Designing a minibinder against a RelE/ParE family toxin

The surface this binder covers is mostly helical, with a strand and a loop alongside, and it mixes hydrophobic side chains with acidic ones. It belongs to a RelE/ParE family toxin from a type II toxin-antitoxin system of Hyphomicrobiales. The binder has 66 residues and meets the toxin with its second and third helices.

Target sequence: MPSRHVDKFVIVALMLDTRPISWVKGALKAFEAFPAAVQDEILDALTLAADGAMPTAAKPFKGVGGGVFEIAIRHRGDAYRSIYAVQIGEAIWVIDAFQKKSTSGIKTPQVDVDRIKERLKRVQEALR

Starting binder: MTKKEKIVIKFILKAIIILKLIPDKEEREKYYRSSRKILLRAMNEVKSKEVNAFFFLFRRVYRELR

Folding the sequences together gives this model.
Amino acid sequence: MPSRHVDKFVIVALMLDTRPISWVKGALKAFEAFPAAVQDEILDALTLAADGAMPTAAKPFKGVGGGVFEIAIRHRGDAYRSIYAVQIGEAIWVIDAFQKKSTSGIKTPQVDVDRIKERLKRVQEALR
Amino acid sequence: MTKKEKIVIKFILKAIIILKLIPDKEEREKYYRSSRKILLRAMNEVKSKEVNAFFFLFRRVYRELR
Repeated sequence: MPSRHVDKFVIVALMLDTRPISWVKGALKAFEAFPAAVQDEILDALTLAADGAMPTAAKPFKGVGGGVFEIAIRHRGDAYRSIYAVQIGEAIWVIDAFQKKSTSGIKTPQVDVDRIKERLKRVQEALR
Repeated sequence: MTKKEKIVIKFILKAIIILKLIPDKEEREKYYRSSRKILLRAMNEVKSKEVNAFFFLFRRVYRELR
């Protein structure tokens, strides 16, 4: 039978060639309010993105320039979002996280888009 | 490797040991959730490839135990 145990040195060696994941403070705080299972799914997706892959749960986020993506997770009828950018410095930057209520409509509210734009601008300027 | 990186990695490795020692599924989940919160914040402060890799290991170990 195949072993489930994976040598910790092999796992660490494989991850050393990935970009670290950095969080805007407000994004981390909002993320921490999500159910634990949703947090795990988002972290798994971000790990793939840091390795240079496209997570199956991710799609481009339009209207804010290139290199910005949205992770979408459904959990018990609720929709959760995490917004990340891949072309800011040497890290994957998580810009935002929010829950999308089932009654909130189809498109992202403009206030959320504006927050994402402002946070993206601030991170880009801080890393110039 | 910096002192901050070594401190955080040491805590990650200890957290992995404790996860494996907790036999009750619900208590193991509670420990995982509080530890992950602290470690994610520490990872974001240190911003290190090495810490990120050990944090991934910690999460993988929990998934194999749950």

All structures and binding changes here come from a computational model of the interface, and none is measured. Each variant is made from the incumbent, the best design so far.

The first variant changes R to E at position 36 and K to E at position 47. Here's what that does to this binder: it lowers predicted affinity. Binder R36, on helix 2, hydrogen bonds to target Q39, forms a salt bridge with D40 and rests against L43. Glutamate gives all that up and puts a negative charge beside D40, a likely source of repulsion. Binder position 47, in a loop, only grazes the target either way.

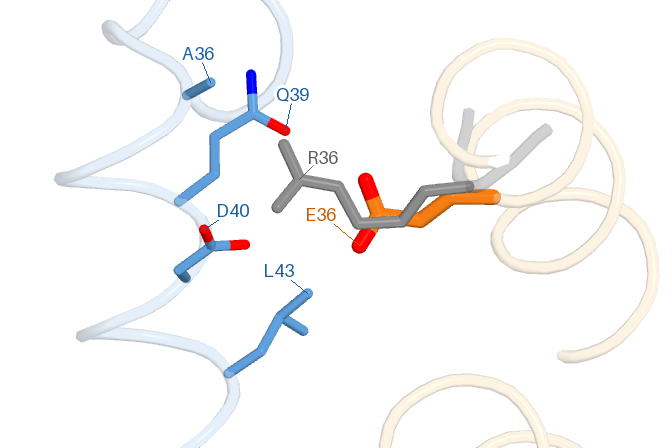
R to E at position 36, with the old side chain gray, the new one orange and target A36, Q39, D40 and L43 blue. These views use one predicted model apiece and draw its polar contacts as dashes; the text follows the consensus of the predictions, so the two can differ.

Once N to D at position 52 and F to L at position 54 are made, binding is expected to decrease. On helix 3, binder residue 52 trades contact with target P20 for a hydrogen bond to the I21 backbone, while the smaller leucine at 54 loses target V12. Either substitution could be responsible.

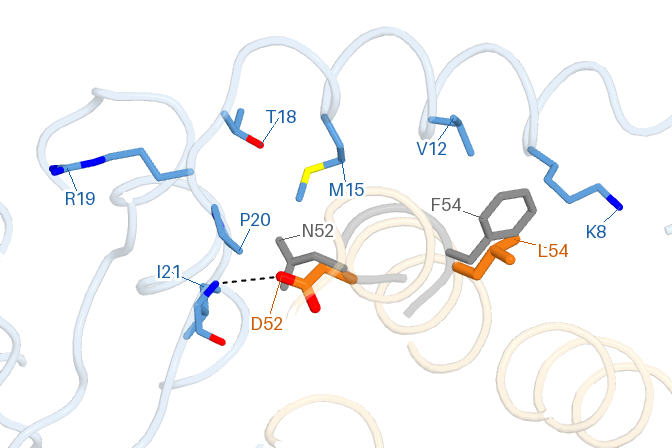
N to D at position 52 and F to L at position 54, near target V12, P20 and I21.

Given Y to R at position 32 and F to M at position 56, the model would expect diminished binding. Binder Y32 only brushes target D40, whereas arginine forms a salt bridge with it. Methionine keeps the phenylalanine's contact with target T47 but loses M15. Adding a charge pair evidently doesn't guarantee a better interface.

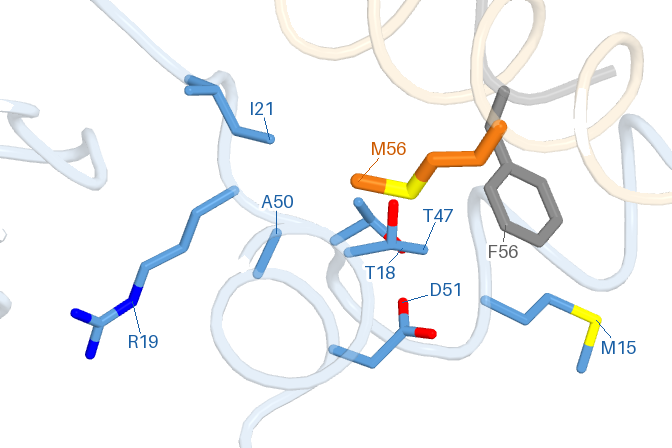
F to M at position 56, near target M15 and T47.

Changing F to Q at position 56 and E to L at position 64 leaves the binder's predicted affinity about the same, so the starting design stays. Glutamine lies against target T47 and hydrogen bonds to it, perhaps offsetting the lost contact with M15. Binder F54 also leaves target V12, and position 64 has no lasting contact in either form.

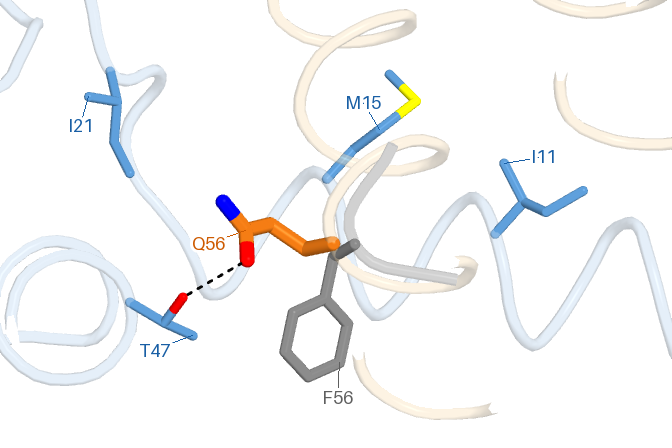
F to Q at position 56, near target M15 and T47.

Relative to the incumbent, M to V at position 43 with R to D at position 59 is predicted to strongly disfavor complex formation. Binder M43 only skims the target, but R59 contacts target L43, hydrogen bonds to T47 and pairs with D44. The variant can't be placed reliably, so repulsion between the new aspartate and target D44 is an inference from the earlier structure.

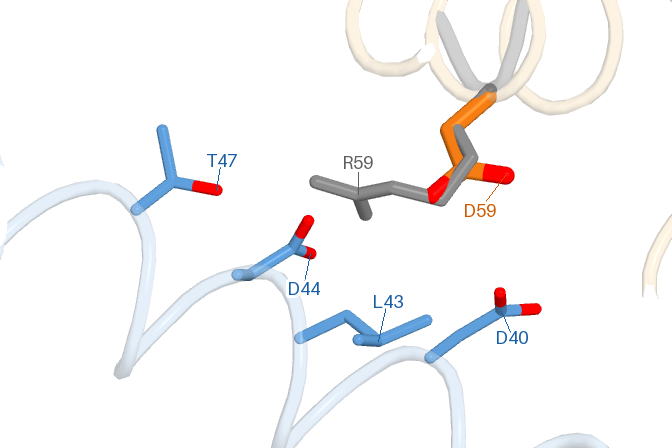
R to D at position 59, laid onto the earlier design's pose, with target D40, L43, D44 and T47.

Modelled binding under E to Y at position 50 and F to I at position 56 is roughly preserved, and the incumbent stays. Binder residue 50 switches from target L16 to L14, while isoleucine keeps target T47 and exchanges M15 for L16 and T18. Binder N52 gains a hydrogen bond to target T18, but binder L57 loses target I11, so gains and losses may cancel.

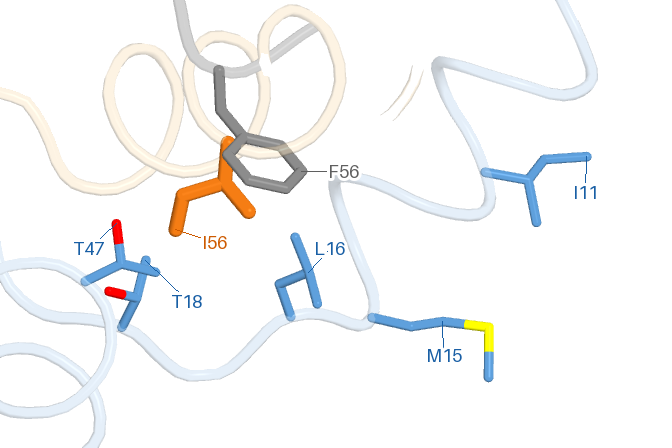
F to I at position 56, near target M15, L16, T18 and T47.

Here's what L to K at position 21 and F to I at position 56 do: they raise predicted affinity, and both carry forward. Isoleucine sits against target T18 and T47, whose methyl groups may suit a compact, branched side chain. Binder position 21 stays off the interface, and binder F54 and L57 each lose some packing. The contacts don't readily explain the gain, and since the previous variant also had isoleucine, it can't take sole credit.

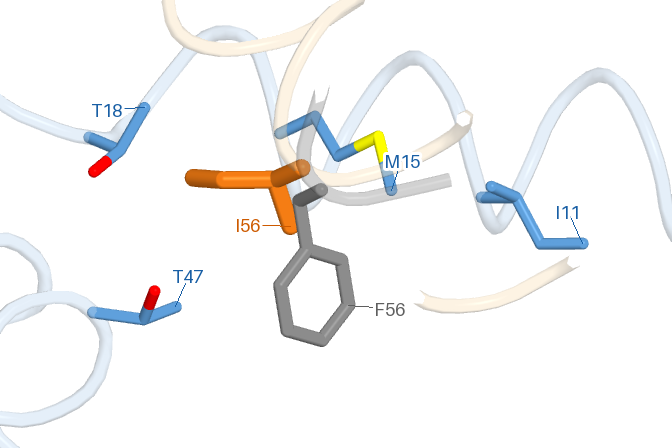
F to I at position 56, near target I11, M15, T18 and T47.

With R to N at position 33 and R to M at position 59, binding is expected to fall below the new incumbent's. Asparagine gives up a salt bridge to target D40. Methionine still touches target L43, but it can't reproduce arginine's salt bridge to D44 or hydrogen bond to the D40 backbone. New contacts elsewhere, including binder R60 pairing with target D51, apparently don't compensate.

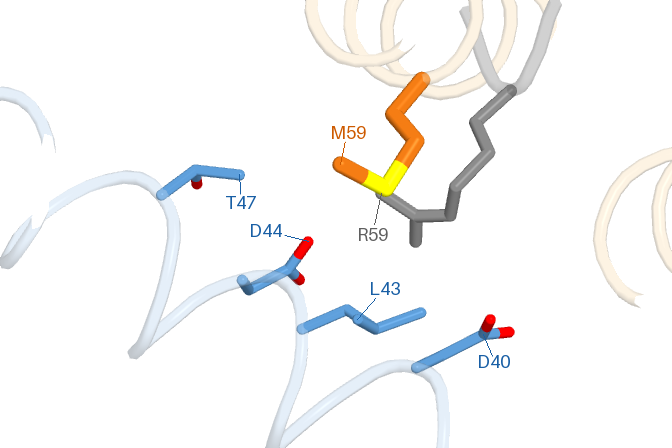
R to M at position 59, near target D40, L43 and D44.

Given L to F at position 40 and A to L at position 53, the model would expect greatly diminished binding. Binder L40 nestles against target W23, L28 and F31, and binder A53 against target L16. Both substitutions add bulk, so crowding is plausible, but there is no trustworthy arrangement of the variant to check.

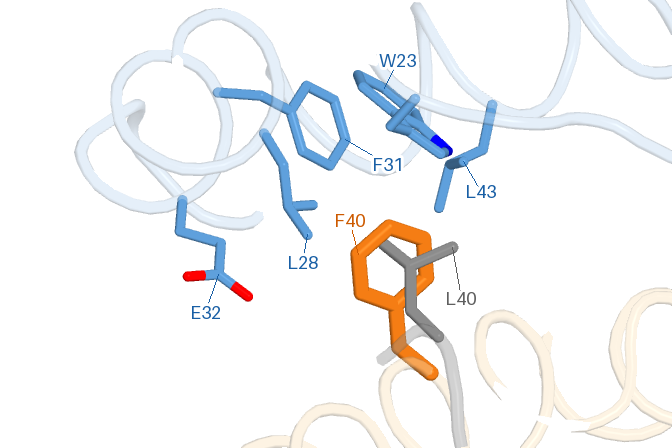
L to F at position 40, near target W23, L28 and F31.

Within the binder, R to K at position 33 plus L to F at position 40 sharply decreases computed affinity. Lysine loses the arginine's contacts with target A36 and D40. Phenylalanine keeps target W23, L28 and F31 and also reaches E32 and L43, but the binder shifts, and its N44 loses both packing and a backbone hydrogen bond with target W23. The larger ring may fit only by displacing its neighbors.

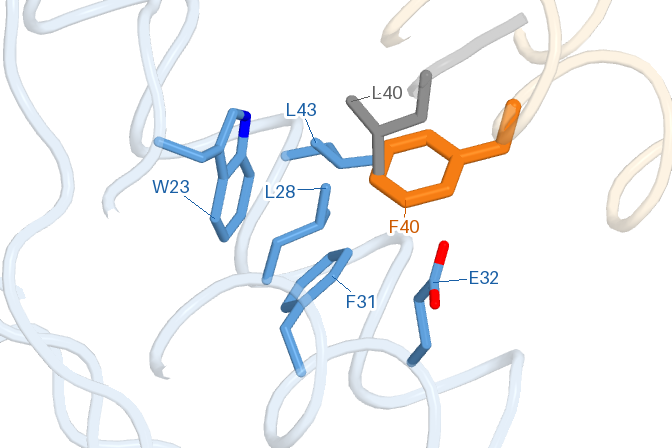
L to F at position 40, near target W23, L28, F31, E32 and L43.

Relative to the incumbent, R to N at position 33 with R to Q at position 66 seems to favor complex formation in the model, and both carry forward. Binder residue 33 again loses its salt bridge to target D40, but this time binder Y32 packs against that aspartate and hydrogen bonds to it. Binder F54 picks up target I11, while residue 66 gives up only a glancing contact. Since asparagine is tolerated here, its earlier setback more likely came from replacing binder R59.

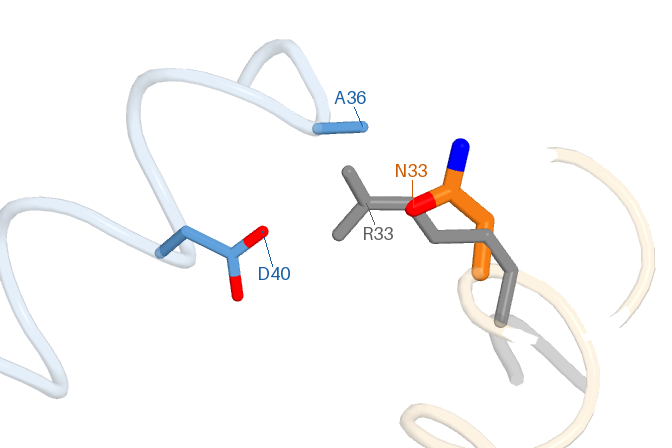
R to N at position 33, near target A36 and D40.

Predicted binding under Y to F at position 32 and E to L at position 50 is impaired. Phenylalanine lacks the hydroxyl that lets tyrosine donate a hydrogen bond to target D40, and the packing there disappears too. Leucine loses the glutamate's contact with target M15, so both substitutions may contribute.

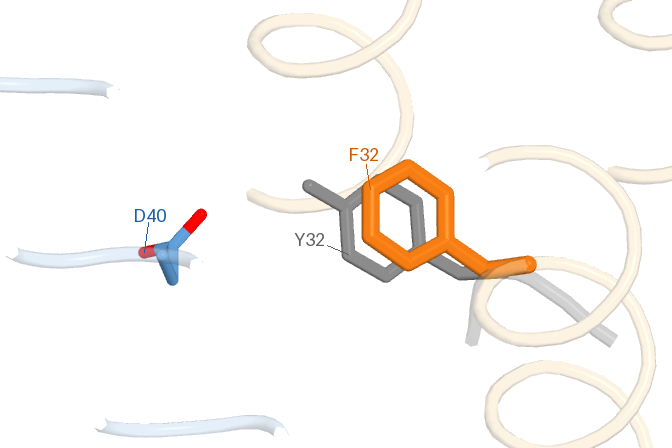
Y to F at position 32, beside target D40.

Here's what I to M at position 56 and R to I at position 63 do: they lower modelled affinity. Binder residue 56 moves from target L14 and T47 to M15 and I21, and residue 63 loses its salt bridge with target D44. The whole binder shifts, bringing its K20 near the like charge of target K8, which may add to the cost.

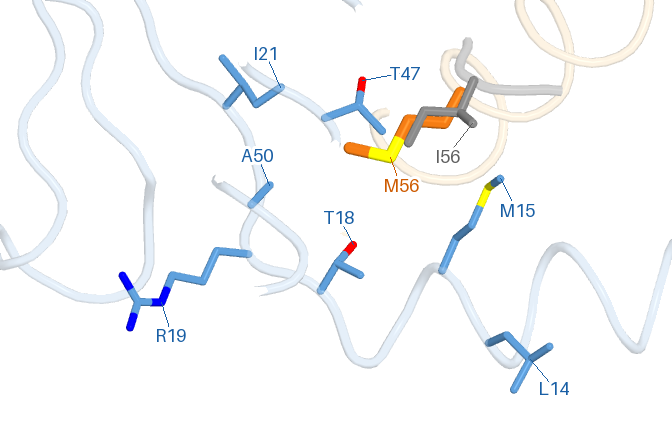
I to M at position 56, near target L14, M15, I21 and T47.

Once Y to F at position 32 is combined with A to L at position 53, binding is expected to drop steeply. Leucine reaches target A13, where alanine made only fleeting contacts nearby. However, binder residue 32 loses target D40, binder R36 loses its salt bridge there, and binder R36 and L40 both leave target L43. The local gain seems small beside this loosening along helix 2.

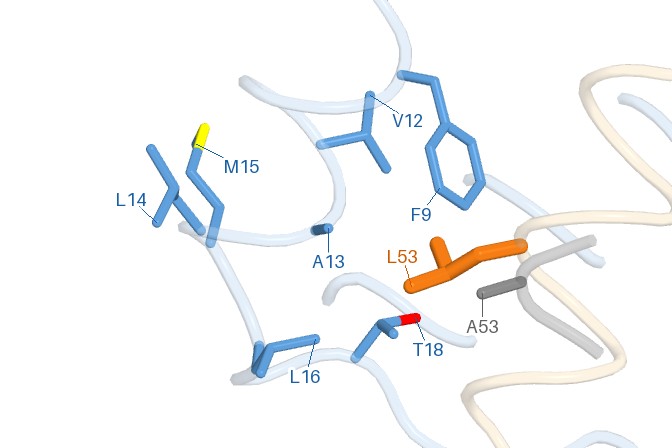
A to L at position 53, near target A13, L14 and M15.

Given Y to F at position 32 and F to L at position 55, the model would expect much weaker binding. Target D40 again loses its hydrogen bond from binder residue 32 and its salt bridge with binder R36. Leucine also fails to keep the contact that binder F55 makes with target L43, suggesting that the ring's reach matters.

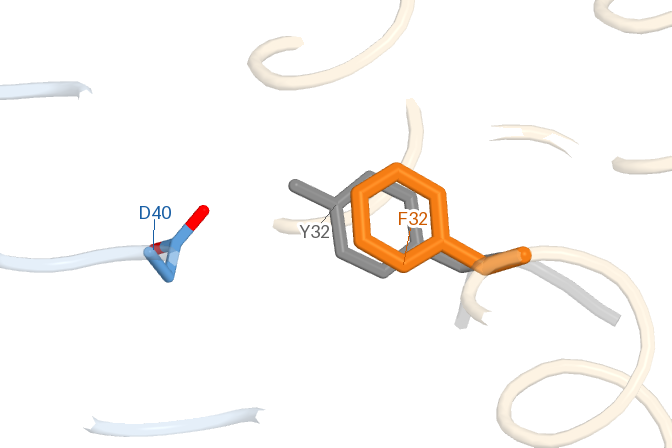
Y to F at position 32, with target D40.

Changing Y to N at position 32 and F to V at position 55 greatly decreases the binder's predicted affinity. Asparagine still hydrogen bonds to target D40 but lacks tyrosine's packing, and valine loses target L43. The binder shifts, and its R59 lets go of the target D40 backbone. A hydrogen bond from position 32 is therefore not enough when both rings are gone.

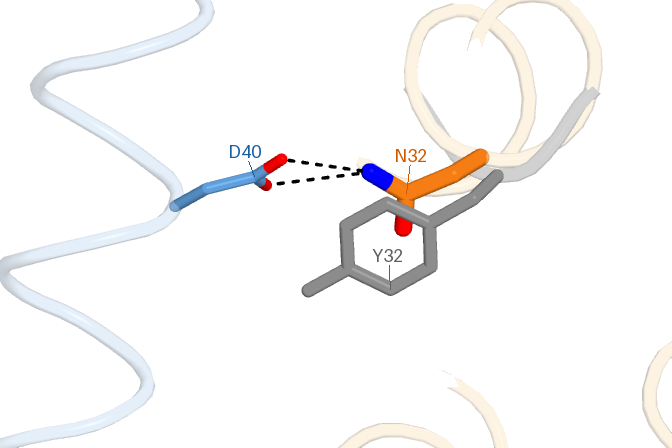
Y to N at position 32 beside target D40, with the old binder laid onto the new pose.

Relative to the incumbent, R to K at position 36 with N to T at position 52 is predicted to favor complex formation, and both are kept. Lysine no longer touches target L43 but retains the hydrogen bond to Q39 and the salt bridge to D40. Threonine settles against target P20 and I21, which asparagine only brushed. Its methyl group plausibly suits those nonpolar residues, though neither substitution was tried alone.

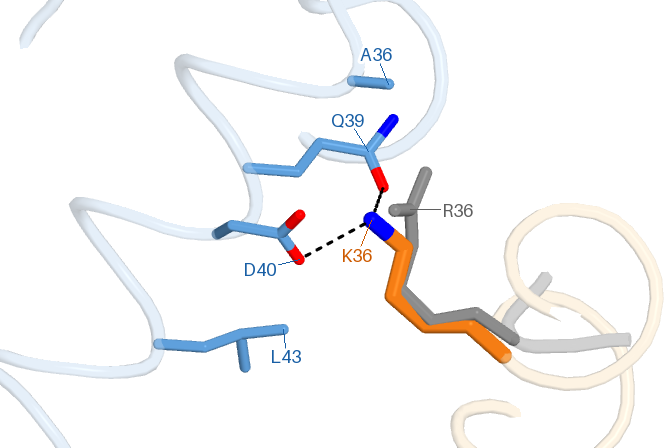
R to K at position 36, near target Q39, D40 and L43.

That variant is the best overall, with a confidently modelled interface and far better predicted binding than the start. It carries K21, N33, K36, T52, I56 and Q66.

Final binder: MTKKEKIVIKFILKAIIILKKIPDKEEREKYYNSSKKILLRAMNEVKSKEVTAFFILFRRVYRELQ

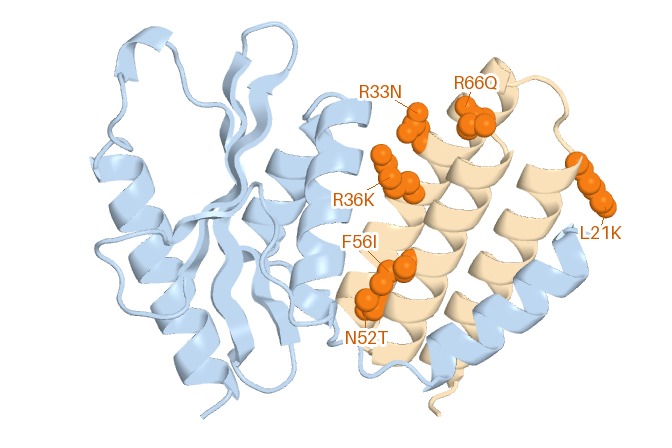
The final complex, with the target pale blue, the binder pale orange and side chains that differ from the start as orange spheres.

The predictions favor positive charges and hydrogen bond donors facing the target's acidic residues: lysine or arginine at binder position 36 for target Q39 and D40, arginines at 59 and 63 for target D44, and tyrosine at 32 for target D40. Binder R41 pairs with target E32, and binder N44 bonds to the backbone of target W23, though neither was varied.

On the nonpolar surface, they favor matched size: binder L40 against target W23 and F31, F55 against target L43, I56 against target T47, T52 against target P20 and I21, and a small alanine at 53. Binder F54 and L57 cover the helix around target V10.

Because substitutions came in pairs, these individual preferences remain inferences. The predictions argue against acids at binder positions 36 and 59, extra bulk at 40 and 53, smaller side chains at 55, and giving up Y32 or the charges at 59 and 63.